A tryptophan in a loop of catechol 2,3-dioxygenase is the landmark of this site, and all three CDRs of the starting nanobody gather around it.

Target: MIASLDHVVLRAPFGEAAVAAYETLLGRRAESSRFQLGNVGLAIENEATTAHLASMAFATESLDKAEHLLQRRNVQTTRAGYGLALDPAATHGVPIALIERKDRPVMSDLTGADEAAAIAGLDHIVIRTPNPERAVAFYGGRLGLDLRLDRSNPQWGTRLLFFRCGDLVVEIAHDLGKGVSAGPDQLWGLSWRVPDIARAHARLQKSGVEVSSPRDGRRPGTQVFSVLSHTANVPTIVIGGLGRW

Starting binder: EVQLVESGGGLVQPGGSLRLSCAASGVTSSNNLMGWFRQAPGKGREFVATHISWDGDTRTNYADSVKGRFTISRDNAGNSVYLQMNSLRAEDTAVYYCLFQDPVWEFGPFGPKYWGQGTQVTVSS

Computed backbone of the complex, before any changes:
């Protein structure tokens, strides 16, 4: 009963500095330490020793129906404020909530004139797991996300699982070299979409953001680059050539 | 443009050892994958070993057929990779190719691959 990813939460010891960094990165203005993009929100909160991705919230059409379904699937939940918090034992340590949202928030205002150079939305979020079958059981079996790719790459020592979630992907990454263990899953990285990757790259360089050179992406006509600063310790890439938002 | 030069191949008896070297030039980032593939006559290229450097951390990966016998390492500057091959067997006979790949992320997606010209390893009595 998951419709989409509603928002992600980043926590930082110096929230105002993290907000300013993300205004520069996204090319958009924050309101109350929050950003709204075409398909996802980003909230920045204080009070962490080290900046990190702290939690994610999925959108559901009905909290009551979702709560009932999750209970039948042996996922314990707690009503918390305006949402439904999933038991960390079921999520394997990733803080996950469901929310019911009637109206999509208005997209954050641009900081500049060139919308094509600003971040338009999220392409995917990466979660690391020491146990990929455990992650399939939860994200596929209990949350009901659609598993679209399960691929091992021995030369990189990785297994990747791609779950479709609305118009974005929840990506699960597993280090094959470390094998299967009982440790927690963890939120790791973000991949942002931009309408025009060359203009976005130029804007970020001019703004003092450290970025890698653009490279051809896997799909014809796409490009990608890494973002190496202004991310508050979140591993970050930008993808272009995917079309308009 | 990354260029790769392999060396250290040769003829060796079963049970012997060889050390392959690969020097990269044109490398612009310390975050990358270097490694070795091999190709026996009439076969496709097969993965042997990789060394991944990412933000000061390292990982190594090995094909099952070489685990415990081969060791991959990288020099302090990060532009050369080595393959120590011990307890060599006849089935290790192949052309060994150096690989360089610029990753976009630590776990993927991955950027373009660059290959060396290859160095011959022959294990024969």
């Amino acid at each position: 009963m998951i419709a989409s990813l509603d928002h992600v939460v980043l926590r930082a010891p110096f929230g105002e500095a993290a907000v300013a960094a993300y205004e520069t990165l996204l090319g958009r203005r924050a309101e109350s330490s929050r950003f709204q993009l075409g398909n996802v929100g980003l909230a920045i909160e204080n009070e962490a020793t080290t900046a990190h991705l702290a939690s994610m919230a999925f959108a559901t059409e009905s909290l009551d129906k979702a709560e009932h379904l999750l209970q039948r699937r042996n996922v314990q939940t707690t009503r918390a404020g305006y949402g439904l918090a999933l038991d960390p034992a079921a999520t394997h340590g990733v803080p996950i909530a469901l929310i019911e949202r009637k109206d999509r928030p208005v997209m954050s205002d641009l900081t500049g004139a060139d919308e094509a150079a600003a971040i338009a939305g999220l392409d995917h979020i990466v979660i690391r797991t020491p146990n990929p079958e455990r992650a399939v059981a939860f994200y596929g079996g209990r949350l009901g996300l659609d598993l679209r790719l399960d691929r091992s790459n021995p030369q990189w020592g990785t297994r990747l699982l791609f779950f479709r979630c609305g118009d974005l992907v929840v990506e699960i990454a597993h280090d094959l070299g470390k094998g299967v263990s009982a440790g927690p899953d963890q939120l790791w990285g973000l991949s942002w979409r931009v309408p025009d990757i060359a203009r976005a790259h130029a804007r970020l360089q001019k703004s003092g953001v450290e970025v890698s050179s653009p490279r051809d992406g896997r799909r014809p006509g796409t490009q990608v680059f890494s973002v190496l600063s202004h991310t508050a310790n979140v591993p970050t890439i930008v993808i272009g050539g995917l079309g308009r938002w | 443009e990354v260029q790769l030069v392999e060396s250290g191949g040769g003829l060796v008896q079963p049970g012997g050892s060889l050390r392959l070297s690969c020097a990269a030039s044109g490398v612009t980032s310390s975050n990358n994958l270097m490694g070795w593939f091999r190709q026996a006559p009439g076969k496709g290229r097969e993965f042997v070993a990789t060394h991944i450097s990412w933000d000061g951390d390292t990982r190594t990966n090995y094909a099952d057929s070489v685990k415990g016998r081969f060791t991959i390492s990288r020099d302090n500057a990060g532009n050369s990779v080595y393959l120590q091959m011990n307890s060599l067997r006849a089935e290790d006979t192949a052309v060994y190719y150096c690989l360089f790949q610029d990753p976009v992320w630590e776990f993927g997606p991955f950027g373009p691959k660059y290959w060396g010209q290859g160095t011959q390893v022959t294990v024969s009595s």

Structures and binding changes alike are computed, not measured in the lab. Numbering is sequential along each chain rather than by an antibody scheme. The landmark is target Trp156, and beside it lies a surface of strands covered by the binder's CDR3. Each variant builds on the current lead, initially the starting binder.

With Pro103Lys and Val104Thr in CDR3, the binder's predicted hold on the target loosens. Pro103 rests against target Trp156, and Val104 against target Arg215, Val224 and Ile237. The variant cannot be placed reliably, but added polarity may suit these largely nonpolar contacts poorly. Neither edit is kept.

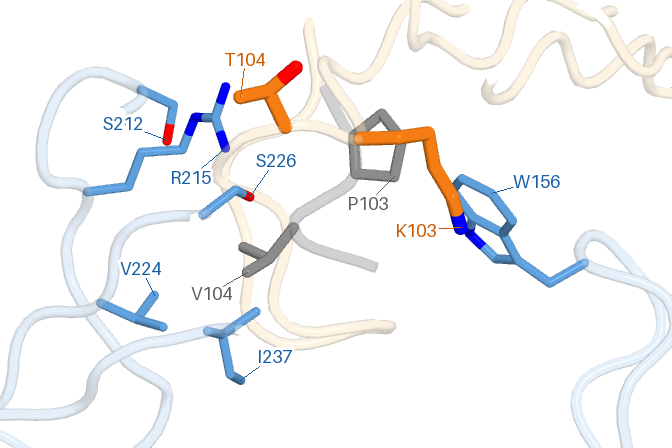
Pro103Lys and Val104Thr overlaid on the earlier pose near target Trp156 and Val224, with old side chains gray, new ones orange and target residues blue. Here and below, any dashes link polar atoms that lie close in one sampled model; a bond that most other predictions lack is treated as absent in the text.

Swap in Thr50Arg in CDR2 and Gln101Leu in CDR3, and predicted binding ends up much weaker. Thr50 hydrogen-bonds to the backbone of target Gln155, and Gln101 to target Trp156. The new pose is uncertain, though leucine's side chain cannot hydrogen-bond and arginine may be too long here. Both are dropped.

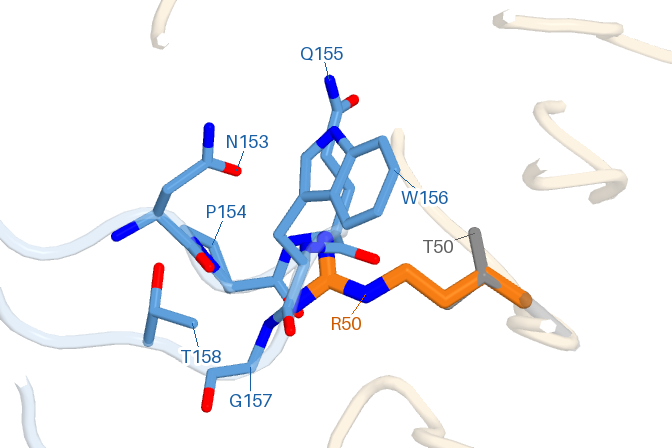
Thr50Arg overlaid on the earlier pose beside target Gln155 and Trp156.

The complex bearing Leu33Met in CDR1 and Asp102Arg in CDR3 is predicted to be looser, so the current lead stands. Leu33 touches target Trp156, while Asp102 only grazes target Arg215. No dependable pose emerges, and repulsion between the two arginines is just one possible cause.

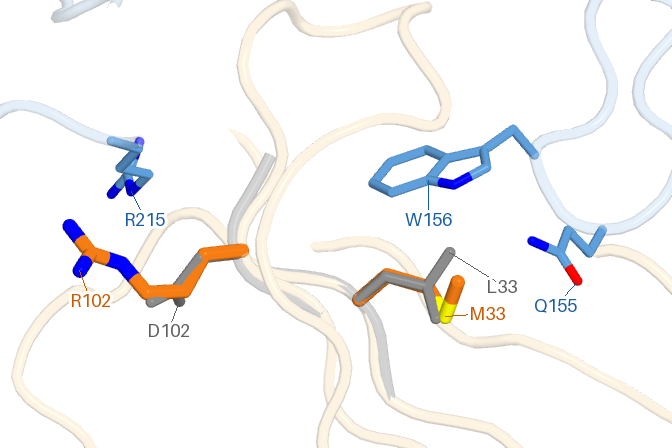
Leu33Met and Asp102Arg overlaid on the earlier pose near target Trp156 and Arg215.

The CDR3 variant Val104Thr with Phe107His is modelled as a compromised binder and set aside. Phe107 lies against target Arg128, Thr158 and Ala173. Both edits make a hydrophobic contact residue more polar, which may weaken packing, although the variant's own contacts are unresolved.

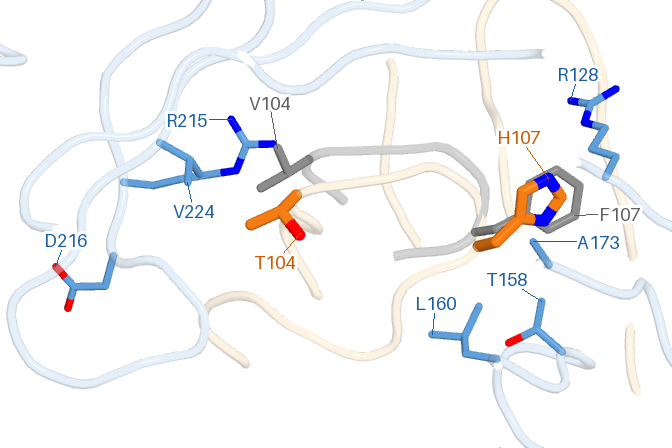
Val104Thr and Phe107His with target Arg128, Thr158, Arg215 and Val224.

With Ile52Glu in CDR2 and Gly108Asn in CDR3, the predicted hold loosens sharply. Ile52 leans on target Trp156, whereas Gly108 has no steady partner. A charge against the indole ring could be costly, as could losing glycine's backbone freedom, but there is no reliable pose to check. Both are discarded.

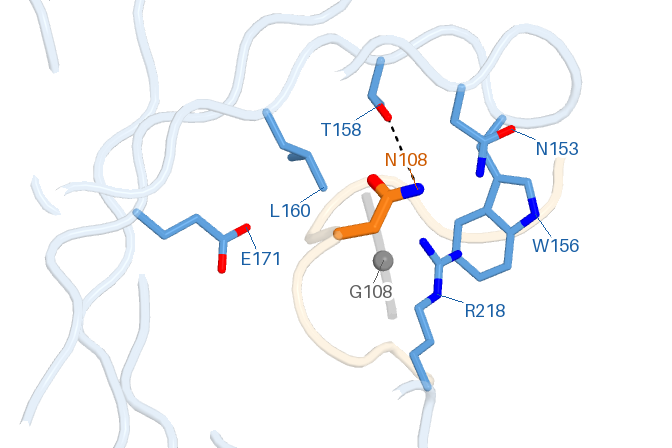
Gly108Asn near target Trp156, Thr158 and Leu160.

Swap in Ile52Pro in CDR2 and Trp105Phe in CDR3, and the binder is predicted to be far weaker. Trp105 spreads across the target's strands at His124, Val126, Trp188 through Ser191, and Ile237. A smaller ring may underfill that space, and proline may distort CDR2 beside target Trp156. The pose is unresolved, and the current lead stays.

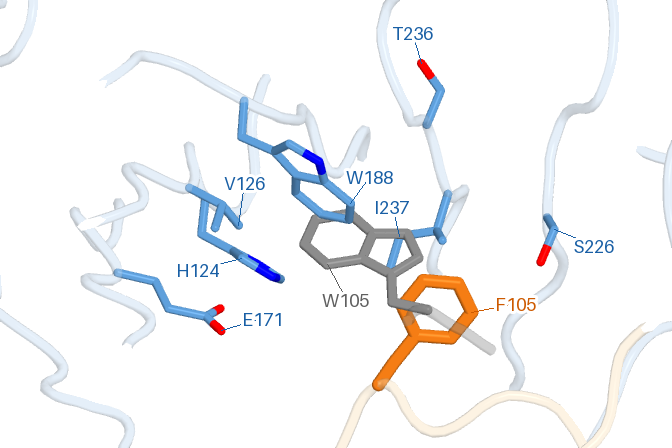
Trp105Phe overlaid on the earlier pose among target His124, Val126, Trp188 and Ile237.

The complex bearing Pro103Ile and Phe107Tyr in CDR3 is predicted to be tighter, and this variant becomes the current lead. Tyr107 keeps the phenylalanine's partners and adds target Val126, Leu160 and Trp188. Ile103 gives up proline's contacts with target Trp156 and Arg215, and binder Gln101 loses its hydrogen bond. The tyrosine's broader packing plausibly outweighs these losses, though neither edit is tested alone.

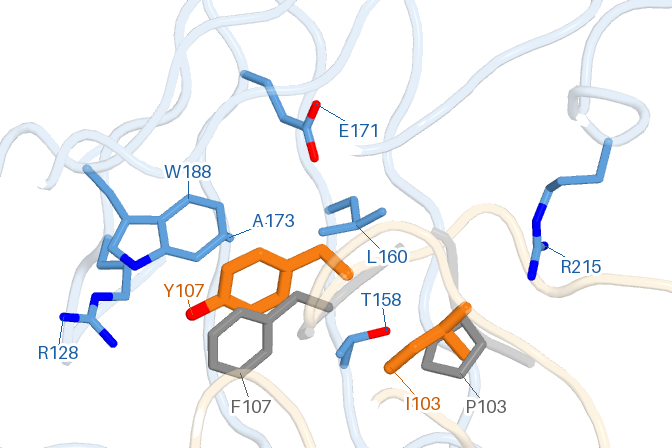
Pro103Ile and Phe107Tyr with target Arg128, Leu160, Trp188 and Arg215.

The CDR3 variant Val104Ile with Trp105Gly is modelled as a severely compromised binder and is not kept. Isoleucine adds bulk where valine meets target Arg215, Val224, Phe225 and Ile237, and glycine removes the whole ring that covers the strands. The missing ring seems the likelier cause, but no trustworthy pose confirms it.

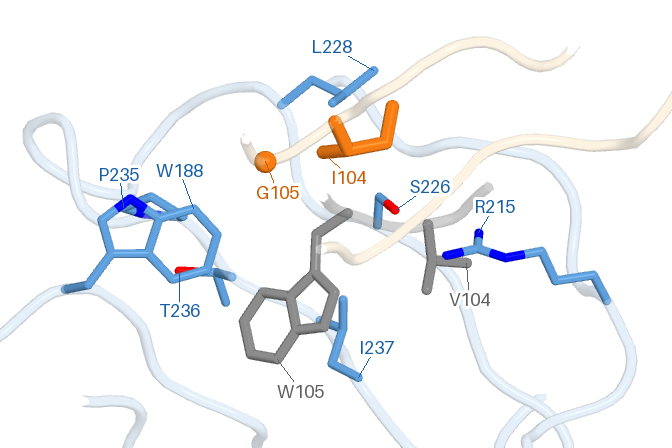
Val104Ile and Trp105Gly near target Trp188, Arg215 and Ile237.

With Ile52Pro and Trp54Phe in CDR2 and Asp102Pro in CDR3, the predicted hold loosens greatly. In the current lead, Ile52 touches target Trp156, Trp54 touches target Ser226, and Asp102 has no lasting contact. The prolines may bend both loops out of shape, though the variant cannot be placed with confidence. All three are dropped.

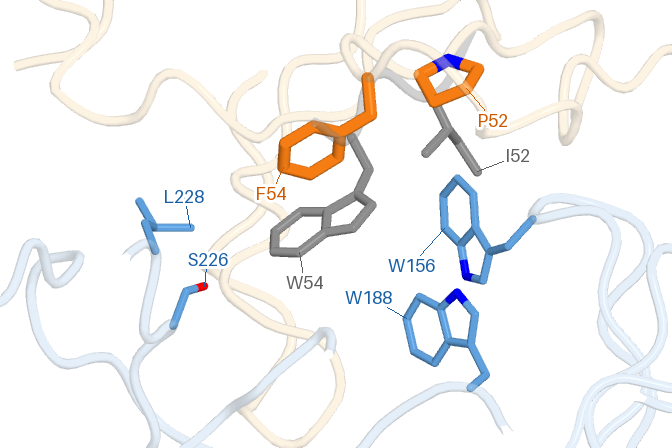
Ile52Pro and Trp54Phe overlaid on the earlier pose near target Trp156 and Ser226.

Swap in Glu106Leu and Phe110Arg in CDR3, and predicted binding ends up stronger, so both carry forward. The positions keep their respective target partners, Trp188 and Trp156. Leucine may suit an aromatic neighbour better than glutamate does, and arginine can lie favorably against an indole. Elsewhere, binder Arg59 trades its hydrogen bond to the target Trp156 backbone for a salt bridge with target Asp175, while nearing the like charge of target Arg128.

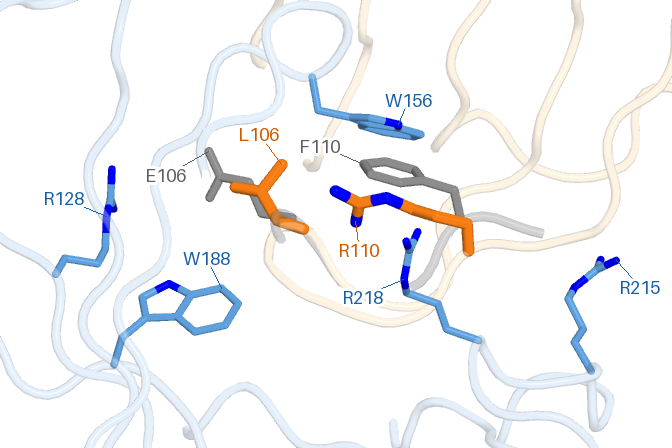
Glu106Leu and Phe110Arg with target Trp156 and Trp188.

The complex bearing Ser29Phe in CDR1 and Ile103Ala in CDR3 is expected to be tighter, making this the current lead. Phe29 reaches target Ser212, where serine had no steady contact. Ile103 has by now settled against target Trp156, and alanine keeps that contact. Binder Gln101 regains its hydrogen bond to the same tryptophan, perhaps because alanine leaves more room.

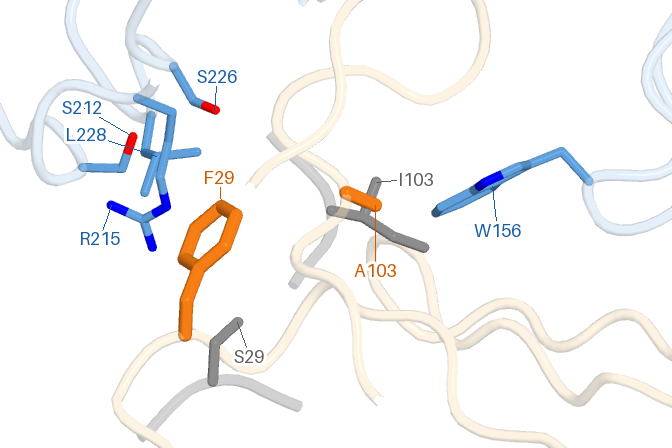
Ser29Phe and Ile103Ala with target Ser212 and Trp156.

The CDR3 variant Val104Ala with Arg110Phe is computed to be a poorer binder and is left behind. Ala104 retains target Val224 and the backbone hydrogen bond to target Ser226, but loses target Arg215 and Phe225. Phe110 still meets target Trp156, while binder Phe29, Tyr107 and Pro109 each shed contact. Thinner packing may explain the decline, though losing the arginine could also matter.

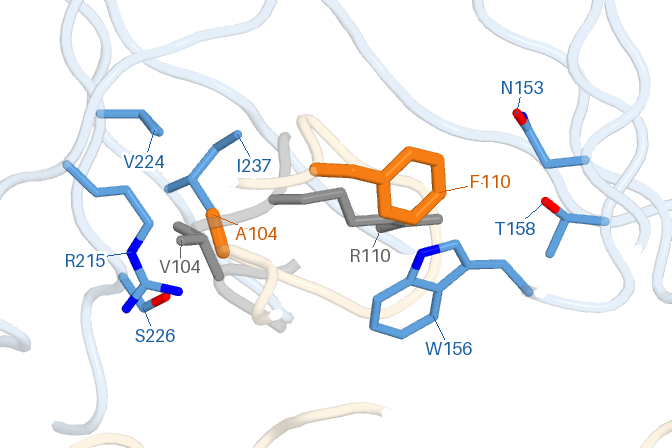
Val104Ala and Arg110Phe with target Trp156, Arg215 and Val224.

With Trp54Tyr in CDR2 and Asp102Glu and Val104Leu in CDR3, the predicted hold tightens, and all three are kept. Tyr54 preserves the contact that Trp54 now makes with target Trp188, and Glu102 preserves a salt bridge that Asp102 has formed with target Arg215. Leu104 stays on that arginine but leaves target Val224 and Phe225. These contacts do not explain the gain, though a new hydrogen bond from binder Trp105 to the backbone of target Pro235 may contribute.

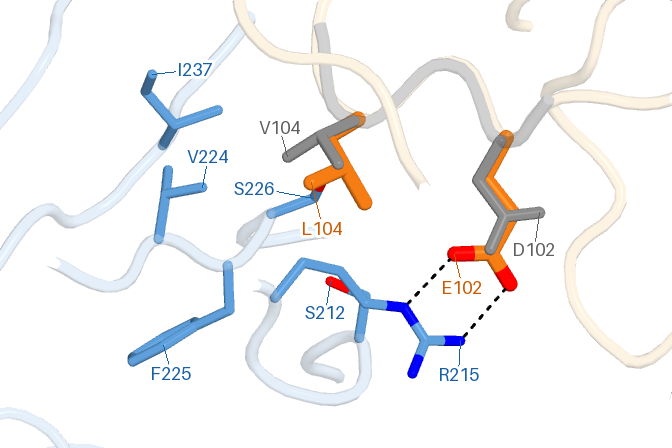
Asp102Glu and Val104Leu near target Arg215, Val224 and Ser226.

Swap in Tyr107Gln and Arg110Asn in CDR3, and the binder is predicted to be weaker, so neither is adopted. Tyr107 at this stage packs widely and hydrogen-bonds to target Arg128 and Asp175, whereas glutamine keeps only target Leu160 and Trp188. Asn110 lets go of target Trp156, and binder Gln101 and Trp105 lose their hydrogen bonds. The smaller side chains probably cover too little surface.

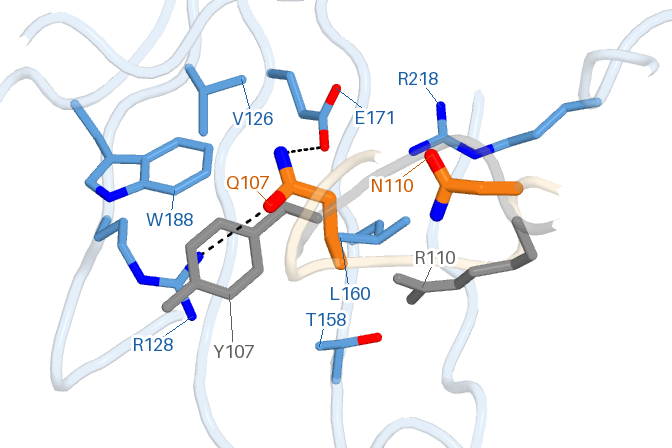
Tyr107Gln and Arg110Asn with target Arg128, Leu160 and Trp188.

The complex bearing Leu33Phe in CDR1, Arg59Lys in CDR2 and Leu104Ile in CDR3 is predicted to be far looser, and the current lead stands. Yet Phe33 adds target Gln155, Lys59 keeps the salt bridge to target Asp175, and Ile104 adds target Val224 and Phe225. Binder Trp105 loses its hydrogen bond to target Pro235 and binder Arg110 approaches positively charged target Arg218, but the contacts do not clearly account for so large a drop.

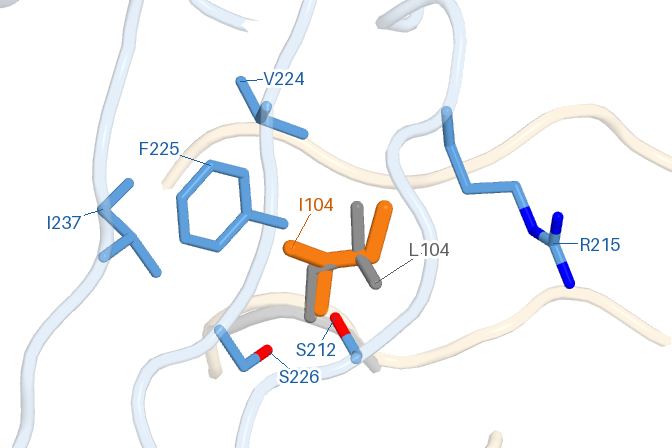
Leu104Ile beside target Arg215, Val224 and Phe225.

The best design overall carries Ser29Phe, Trp54Tyr, Asp102Glu, Pro103Ala, Val104Leu, Glu106Leu, Phe107Tyr and Phe110Arg. It is predicted to bind far better than the start, with a confidently modelled interface.

Final binder: EVQLVESGGGLVQPGGSLRLSCAASGVTFSNNLMGWFRQAPGKGREFVATHISYDGDTRTNYADSVKGRFTISRDNAGNSVYLQMNSLRAEDTAVYYCLFQEALWLYGPRGPKYWGQGTQVTVSS

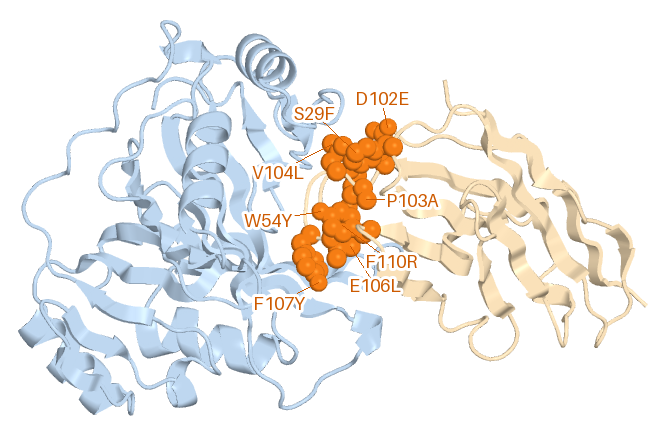
The whole final complex, with the target pale blue, the binder pale orange and side chains that differ from the start as orange spheres.

The predictions favor large aromatics on the target's strands: binder Trp105 against target His124, Val126 and Trp188, and binder Tyr107 combining packing with hydrogen bonds to target Arg128 and Asp175. Around target Trp156, they favor the binder's nonpolar Leu33 and Ile52, a small Ala103, a hydrogen-bonding Gln101 and a long Arg110, with Thr50 holding the backbone of target Gln155. Support comes from binder leucines at 104 and 106, aromatics at 29 and 54, an acid at 102 facing target Arg215, and Arg59 facing target Asp175.

Because every variant combines edits, these preferences are inferences. On the binder, the predictions argue against shrinking the rings at 105 or 107, putting proline or charge at 52, replacing the hydrogen-bonding residues at 50 and 101, and using threonine, alanine or isoleucine at 104.